# Designing a nanobody against a bacterial DUF4242 domain-containing protein

The target, a bacterial DUF4242 domain-containing protein or one domain of it: MNTYMIRRRSAWKTPQELEEAANRSKRVGNEEMPDQVRWIRSYVVEEEDGQLGTVCIYQATDPEAIREHAKRAGLQADEIIPVAETVVVREDPA

The starting nanobody, numbered sequentially rather than by an antibody scheme: QVQLVESGGGLVQPGRSLRLSCAASGYSISSKLMAWYRQAPGKQRELVASISGSGRIYYADSVKGRFTISRDNGKNTVYLQMNSLKPEDTAVYYCNVFLTDYWGQGTQVTVSS

Structure prediction before any mutation:
């Protein structure tokens, strides 16, 4: 599997919408597509327009697996970027 | 170690008020999206209110206009002011760092005649 970054800009008006999307995303990835996608990490960001967005790190077989996962989970998937390398200077803060 | 400790729950009559507190230790809340959830017996846990590090606030429709979330970063504490309480507000209330596994143990709120 390869590593991808998915940017989802201003995708959720409320935290409730994001939580519901995260639950669908986890279910689809774990129960329907476990050999094709693997959710690794997400950063939830506050967008300038007041909405929520994410920067997500996935492993997947290819970008089409990410698009299929997003389709099933009802997620935005317009920006899928291959990750060339991961450089860890420190673990994420607690 | 990260700890979230809720307090301020109790038994009150309908129409009364309670103020919940969530004190965090081992974790700075100053930039974090903090949330209050509640869970009534036999029901799924539901998001009640949240406040971002920048001060952006969300309320569930069922509590909007009656509940107020706030934060005091200097005390590393989040509050939920609950006014005009109704029997349907009866639940265990939990503090959470949004979308993380950091949860408090909960505080019981019972609204009954």
């Amino acid at each position: 599997m390869n590593t991808y970054m998915i940017r989802r800009r201003s995708a959720w008006k409320t935290p409730q919408e994001l939580e519901e999307a995260a639950n669908r995303s986890k279910r689809v990835g774990n129960e329907e597509m476990p050999d094709q996608v693997r959710w690794i990490r997400s950063y939830v960001v506050e967008e300038e327009d007041g909405q929520l967005g994410t920067v997500c790190i996935y492993q997947a077989t290819d970008p089409e697996a990410i698009r299929e996962h997003a389709k099933r989970a009802g997620l935005q998937a317009d920006e899928i970027i291959p990750v060339a390398e991961t450089v860890v200077v420190r673990e994420d803060p607690a | 170690q990260v700890q979230l400790v809720e307090s301020g729950g109790g038994l009150v009559q309908p129409g009364r008020s309670l103020r919940l507190s969530c004190a965090a230790s081992g974790y700075s809340i100053s930039s974090k999206l903090m949330a209050w959830y509640r869970q009534a017996p036999g029901k799924q846990r539901e998001l009640v209110a949240s406040i971002s590090g920048s001060g952006r606030i969300y309320y569930a429709d069922s509590v909007k206009g009656r509940f107020t979330i706030s934060r005091d970063n200097g005390k590393n504490t989040v509050y939920l002011q609950m006014n005009s309480l109704k029997p349907e507000d009866t639940a265990v209330y939990y503090c959470n760092v949004f979308l993380t596994d950091y949860w408090g143990q909960g505080t019981q709120v019972t609204v009954s005649s």

Every structure and binding outcome here is a computed prediction, not a measurement.

## CDR2, CDR3 and the target's helix

The first candidate changes the binder's serine 52 to histidine and leucine 99 to tryptophan. Ser52, in CDR2, hydrogen-bonds to target Glu46, while Leu99, in CDR3, rests against Leu18 and Glu19 on a target helix. The pair is expected to hurt badly, so the starting design remains the incumbent, the best design so far. No reliable complex emerges. Both replacements are larger, and either might crowd its site.

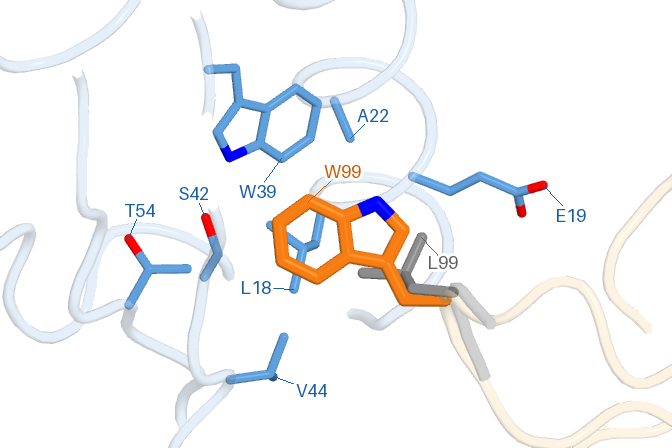
Leucine 99 to tryptophan near target Leu18, Glu19 and Ala22, with the old side chain gray, the new one orange and target residues blue. Here and below, any dashes link polar atoms that lie close in one sampled model; the discussion ignores those that don't recur across predictions.

The next candidate takes arginine 56 to histidine and phenylalanine 98 to leucine. Arg56, in CDR2, lies against target Gly50, and Phe98, in CDR3, spans target Pro15, Leu18 and Glu19. This is a poorer predicted binder. His56 hydrogen-bonds to the Gly50 backbone, but Leu98 reaches only Pro15. Binder Leu33 also loses target Leu52, and binder Tyr58 loses its hydrogen bond to target Gln16. Leucine may cover too little of the helix.

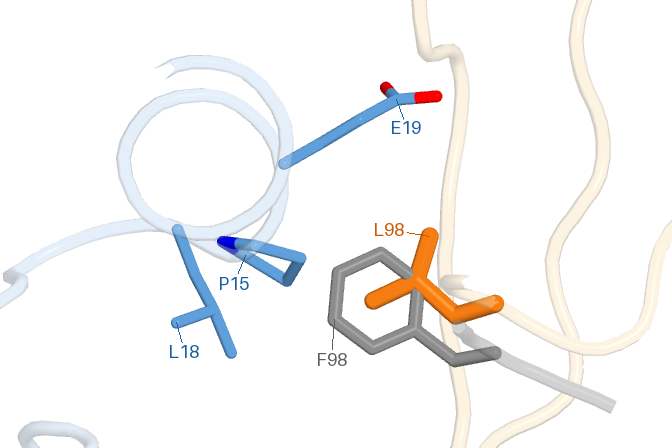
Phenylalanine 98 to leucine beside target Pro15, Leu18 and Glu19.

Serine 50, a CDR2 residue that grazes target Pro15, goes to threonine, while leucine 99, on target Leu18 and Glu19, goes to glutamate. The candidate is predicted to bind worse. Thr50 packs against Pro15 and Glu99 keeps Leu18, but the new carboxylate sits near that of Glu19, which binder Phe98 no longer covers. Repulsion between like charges is a plausible cause.

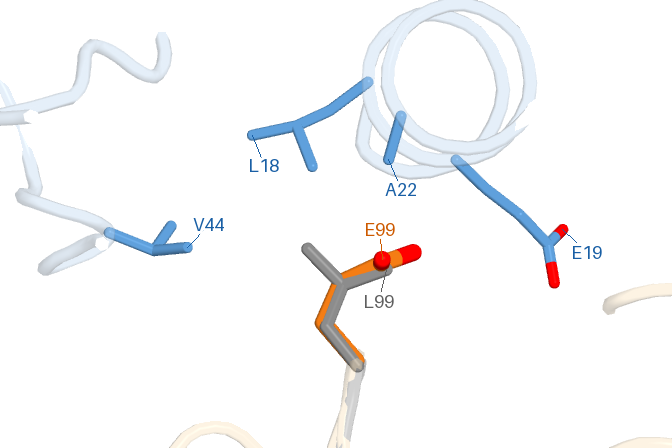
Leucine 99 to glutamate near target Leu18, Glu19, Ala22 and Val44.

Another candidate combines leucine 33 to arginine with leucine 99 to valine. The former leucine, in CDR1, touches target Leu52, and the latter touches the helix. Together the mutations are predicted to be very harmful, and the binder finds no convincing placement. Arginine may bring charge into a nonpolar contact, and valine may fall short of the helix.

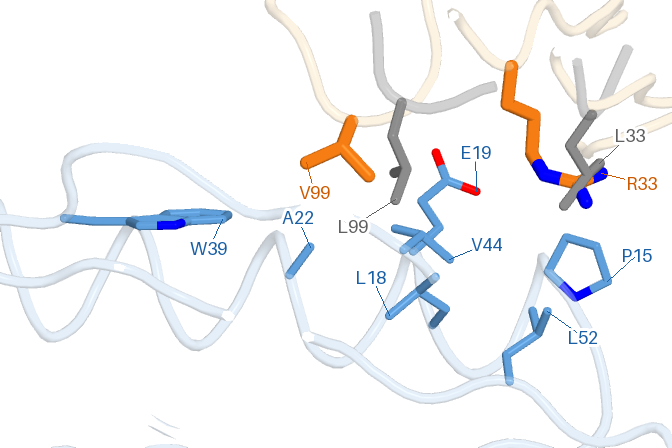
Leucine 99 to valine and leucine 33 to arginine, with target residues including Leu18, Glu19 and Leu52.

Glycine 53 to proline and serine 54 to glycine come with phenylalanine 98 to isoleucine. In CDR2, Gly53 brushes target Glu46 and Ser54 hydrogen-bonds to it, while Phe98 covers the helix. Binding is predicted to be far worse, with no dependable pose to inspect. Proline restricts the backbone, glycine removes a hydroxyl and isoleucine lacks the broad ring, so any of them could be responsible.

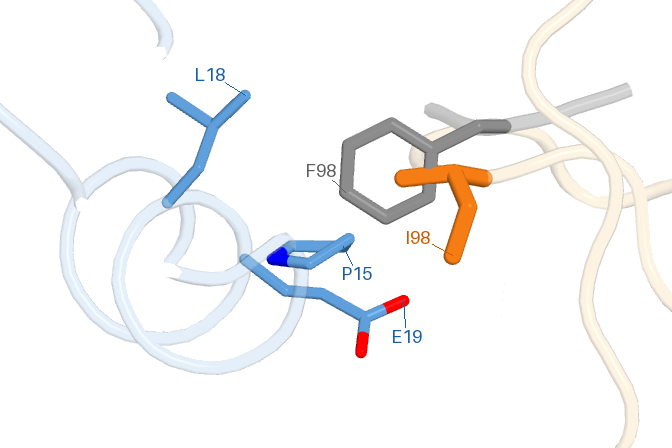
Phenylalanine 98 to isoleucine beside target Pro15, Leu18 and Glu19.

Next come arginine 56 to threonine, at the contact with target Gly50, and phenylalanine 98 to valine, at the contact with target Pro15, Leu18 and Glu19. The result is a much poorer predicted binder whose position is unresolved. Both side chains shrink, perhaps too much to reach their partners.

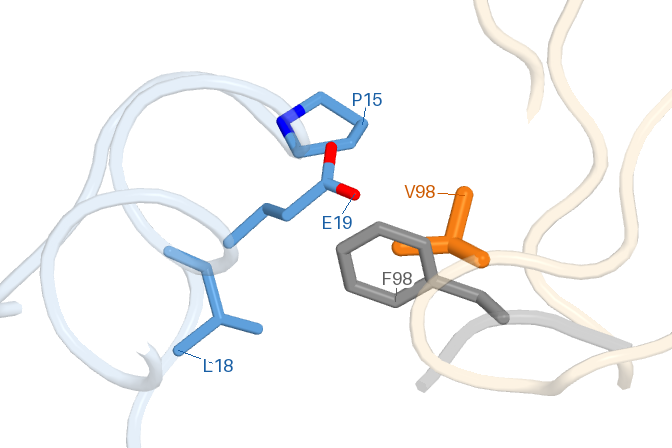
Phenylalanine 98 to valine near target Pro15, Leu18 and Glu19.

Arginine 56 to lysine keeps a positive charge beside target Gly50, and is paired with phenylalanine 98 to leucine on the helix. The combination is expected to hurt. Lys56 packs against Gly50 and hydrogen-bonds to its backbone, whereas Leu98 again holds only target Pro15. The same loss alongside different residues at 56 casts suspicion on the missing ring.

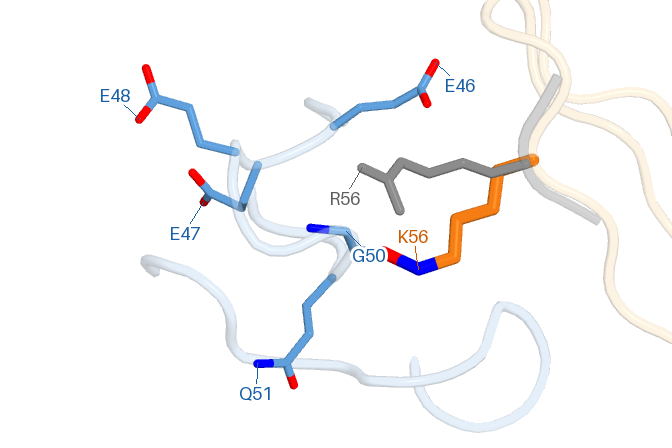
Arginine 56 to lysine near target Glu46, Glu47, Glu48, Gly50 and Gln51.

The following candidate carries serine 54 to phenylalanine, tyrosine 58 to histidine and leucine 99 to glutamate. Ser54 bonds to target Glu46, and Leu99 meets the helix. Tyr58, in CDR2, lies across target Thr14, Pro15 and Gln16, hydrogen-bonding to Gln16. The set is predicted to be severely harmful and yields no trustworthy complex. A lost hydroxyl, a smaller ring and an acid near target Glu19 could all contribute.

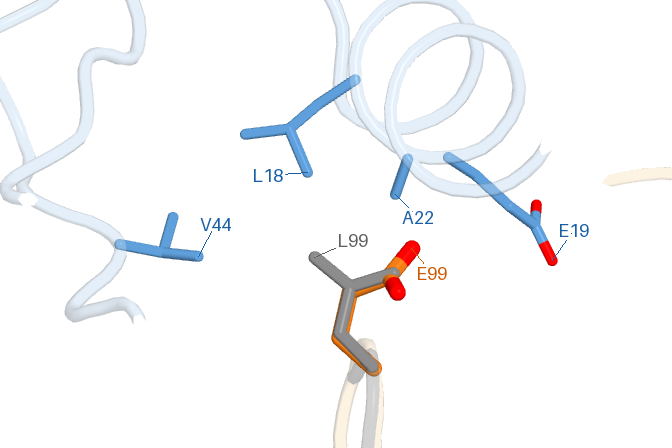
Leucine 99 to glutamate among target Leu18, Glu19, Ala22 and Val44.

Serine 31 to leucine alters a CDR1 position with no steady partner, while phenylalanine 98 to methionine alters the ring on the helix. This candidate is predicted to bind worse. Leu31 finds no lasting contact, and Met98 retains only target Pro15. In the binder's framework, Tyr37 stops packing on target Glu19 and Leu47 leaves Pro15. A flexible chain may support this patch less well than a flat ring.

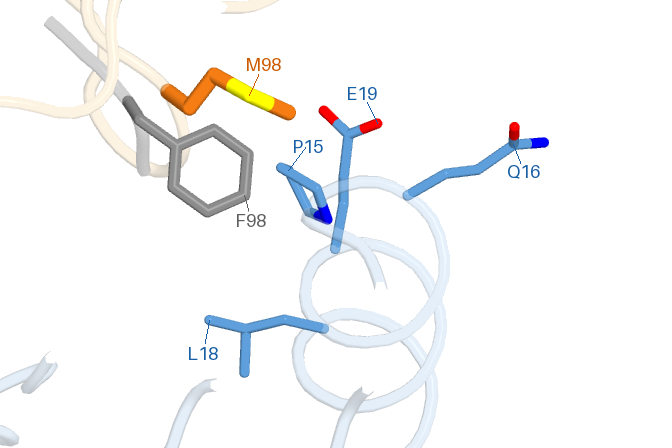
Phenylalanine 98 to methionine beside target Pro15, Gln16, Leu18 and Glu19.

Serine 52 to histidine, at the hydrogen bond to target Glu46, now accompanies leucine 99 to isoleucine, at target Leu18 and Glu19. These mutations are expected to hurt greatly, and no credible binding mode appears. Since isoleucine is a modest change, histidine's bulk is suspect, although branching close to the backbone at 99 may also matter.

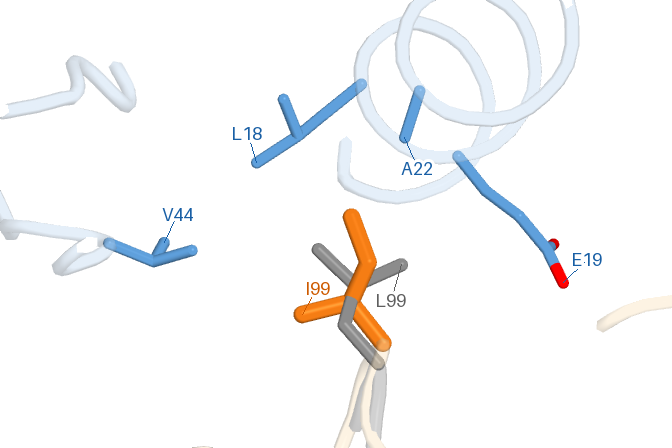
Leucine 99 to isoleucine near target Leu18, Glu19, Ala22 and Val44.

## Around target Pro15 and Glu46

Leucine 33, which touches target Leu52, goes to methionine, and tyrosine 58, across target Thr14, Pro15 and Gln16, goes to tryptophan. The candidate is a better predicted binder and becomes the incumbent. Met33 packs against Pro15 instead of Leu52. Trp58 keeps tyrosine's packing partners but gives up the hydrogen bond to Gln16. More nonpolar surface around the proline may outweigh that loss, though the credit cannot be divided.

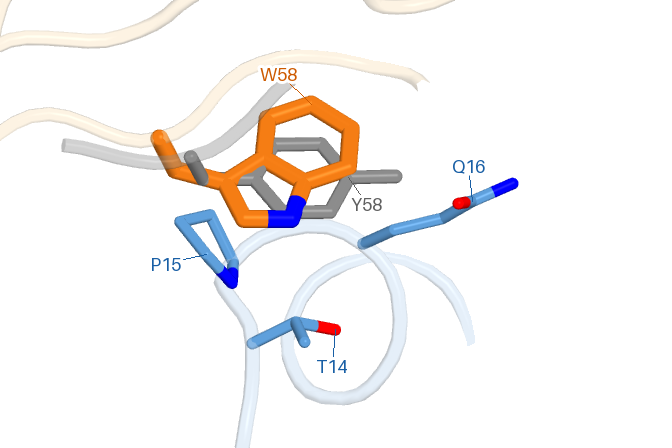
Tyrosine 58 to tryptophan against target Thr14, Pro15 and Gln16.

On this new background, serine 31 goes to phenylalanine, serine 54 to threonine and leucine 99 to phenylalanine. Ser31 has no steady partner, Ser54 bonds to target Glu46, and Leu99 touches target Leu18 and Glu19. The outcome is a far poorer predicted binder. Phe31 makes no stable contact, Thr54 keeps the bond, and binder Arg56 gains packing on Glu46. Phe99 extends to target Ala22 and Val44, but binder Met33 loses Pro15 and Phe98 loses Leu18. The added ring at 99 may displace its neighbours, although the contacts hardly explain so large a decline.

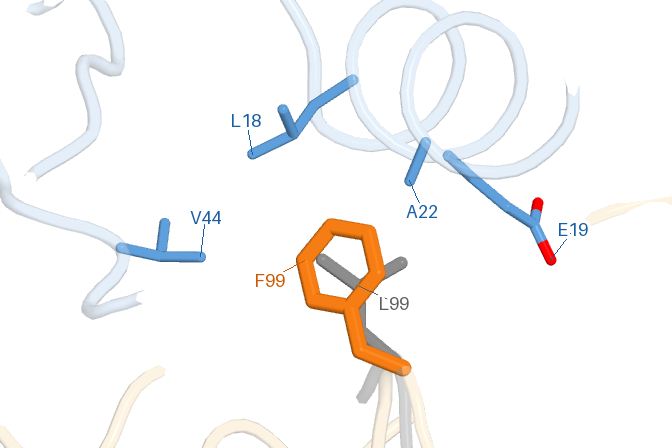
Leucine 99 to phenylalanine among target Leu18, Glu19, Ala22 and Val44.

Serine 28 to threonine, where CDR1 grazes target Ala94, joins phenylalanine 98 to methionine and leucine 99 to phenylalanine, both on the helix. The combination is predicted to be harmful. Thr28 still only brushes Ala94, Met98 misses target Leu18, and Phe99 adds target Val44. Elsewhere, binder Tyr27 loses Ala94 and Tyr37 loses its packing on Glu19. Binder Arg56 gains target Glu46 but drops a hydrogen bond that the incumbent makes to the Gly50 backbone. Moving the ring from 98 to 99 seems to unsettle the wider fit.

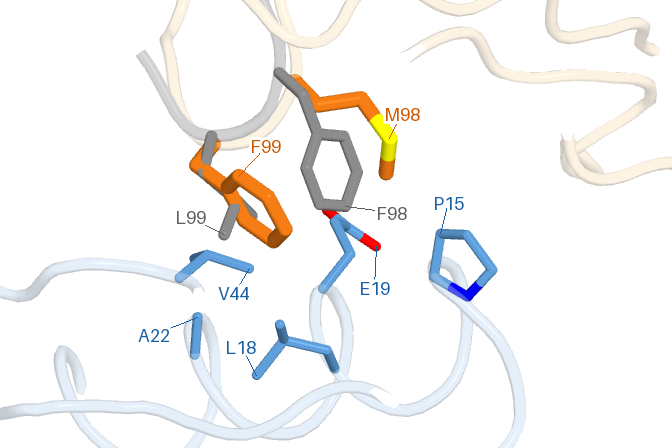
Leucine 99 to phenylalanine and phenylalanine 98 to methionine near target Pro15, Leu18, Glu19, Ala22 and Val44.

The next candidate changes methionine 33 to isoleucine and tryptophan 58 to tyrosine, both touching target Pro15, along with serine 54 to threonine at target Glu46. It is predicted to bind worse than the incumbent. Tyr58 regains the Gln16 hydrogen bond, and Thr54 both bonds to and packs on Glu46. However, Ile33 only skims target Val44 and Leu52, and binder Arg56 loses its bond to target Gly50. This fits the idea that covering Pro15 matters more than bonding to Gln16.

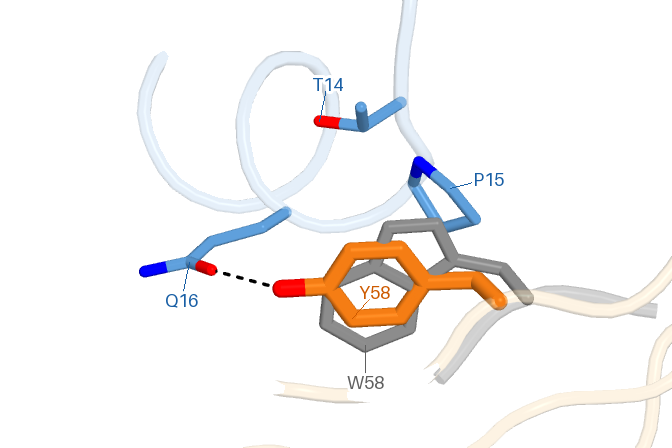
Tryptophan 58 to tyrosine beside target Thr14, Pro15 and Gln16.

## The target's C-terminal tail and the helix face

Lysine 32, in CDR1, goes to histidine, and serine 50 goes to threonine. The original residues make only glancing contact, with target Pro93 and Pro15 respectively. The pair is expected to help and is carried forward as the incumbent. His32 hydrogen-bonds to the Pro93 backbone, while Thr50 packs on Pro15, probably through its extra methyl group. Either could supply the gain. Thr50 made the same contact alongside Glu99, which suggests that the glutamate caused that earlier decline.

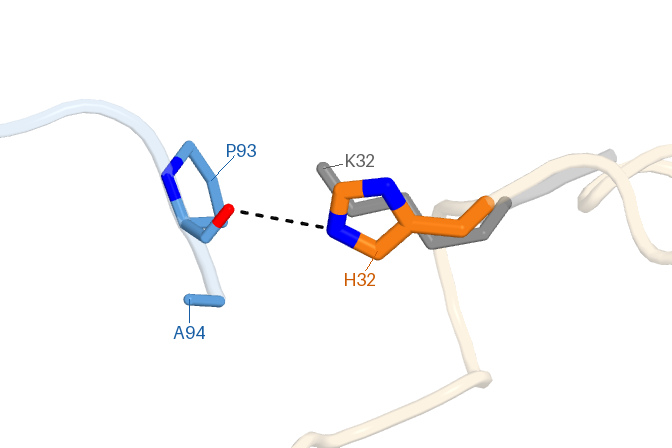
Lysine 32 to histidine beside target Pro93 and Ala94.

Serine 52 to proline comes with phenylalanine 98 to tryptophan and leucine 99 to valine. In the incumbent, Ser52 bonds to target Glu46, Phe98 covers target Pro15 and Glu19, and Leu99 meets Leu18 and Glu19. This candidate is predicted to bind much worse and has no well-defined pose. Proline cannot donate serine's hydrogen bond, and the resized CDR3 pair may fit the helix poorly.

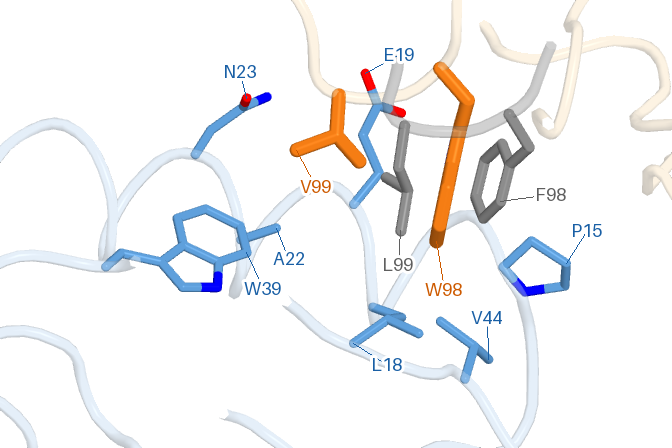
Leucine 99 to valine and phenylalanine 98 to tryptophan, with target residues including Pro15, Leu18 and Glu19.

Serine 28 to threonine, serine 31 to phenylalanine and serine 54 to threonine are now combined. Ser28 brushes target Ala94, Ser31 now brushes target Pro93, and Ser54 bonds to target Glu46. The mutations are predicted to be helpful, and all are kept. Thr28 forms a backbone-to-backbone hydrogen bond with Ala94, Phe31 packs on Pro93, and Thr54 preserves the Glu46 bond. Binder His32 trades its Pro93 bond for packing on Ala94. A closer fit to the tail is the likely benefit. Each mutation appeared earlier in a poorer candidate, so its value may depend on its neighbours.

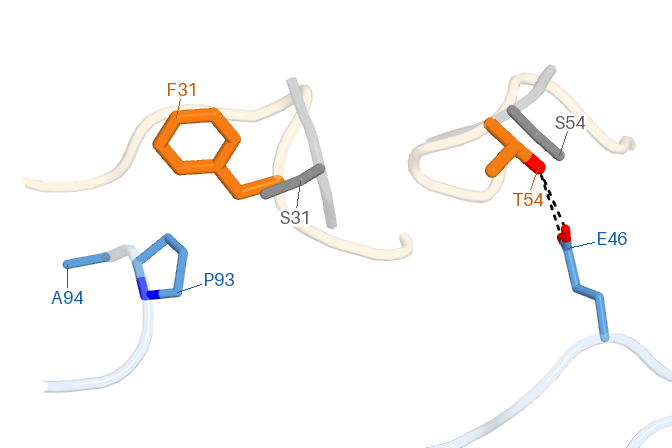
Serine 54 to threonine and serine 31 to phenylalanine with target Glu46, Pro93 and Ala94.

## What this target wants from a binder

This last incumbent is the best design overall, with a confidently modelled interface and far better predicted binding than the start. It carries Thr28, Phe31, His32, Met33, Thr50, Thr54 and Trp58.

Its sequence: QVQLVESGGGLVQPGRSLRLSCAASGYTISFHMMAWYRQAPGKQRELVATISGTGRIWYADSVKGRFTISRDNGKNTVYLQMNSLKPEDTAVYYCNVFLTDYWGQGTQVTVSS

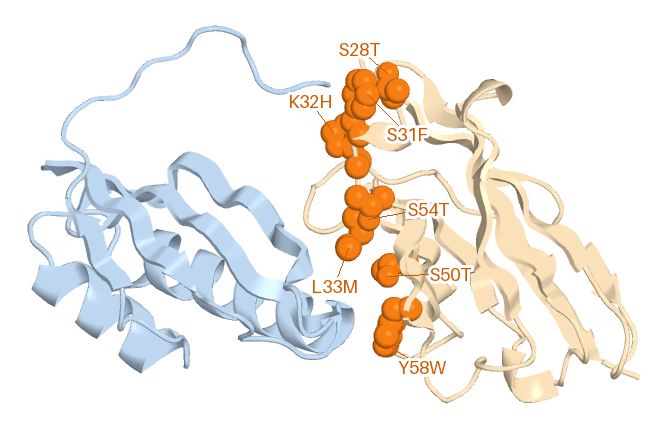
The final complex, with the target pale blue, the binder pale orange and side chains that differ from the start as orange spheres.

The predictions favor broad, largely nonpolar coverage of the target helix around Pro15, Leu18 and Glu19. The binder supplies it with phenylalanine at 98, leucine at 99, tryptophan at 58 and threonine at 50. Framework Leu47 packs on Pro15 and Gln16, and Tyr37 hydrogen-bonds to Glu19. Met33 arrived with a predicted gain but is not among the final contacts, so its role is uncertain.

At target Glu46, the favored arrangement is small hydroxyl donors, binder Ser52 and Thr54, with Arg56 packed alongside. At target Pro93 and Ala94, it is the rings of binder Tyr27, Phe31 and His32, together with a backbone hydrogen bond from position 28.

The predictions argue against an acid near target Glu19, removing the hydroxyls at binder positions 52 and 54, and replacing Phe98 or Leu99, even when a larger residue touches more of the target. Because mutations always came in groups, these are preferences inferred from combinations rather than isolated effects.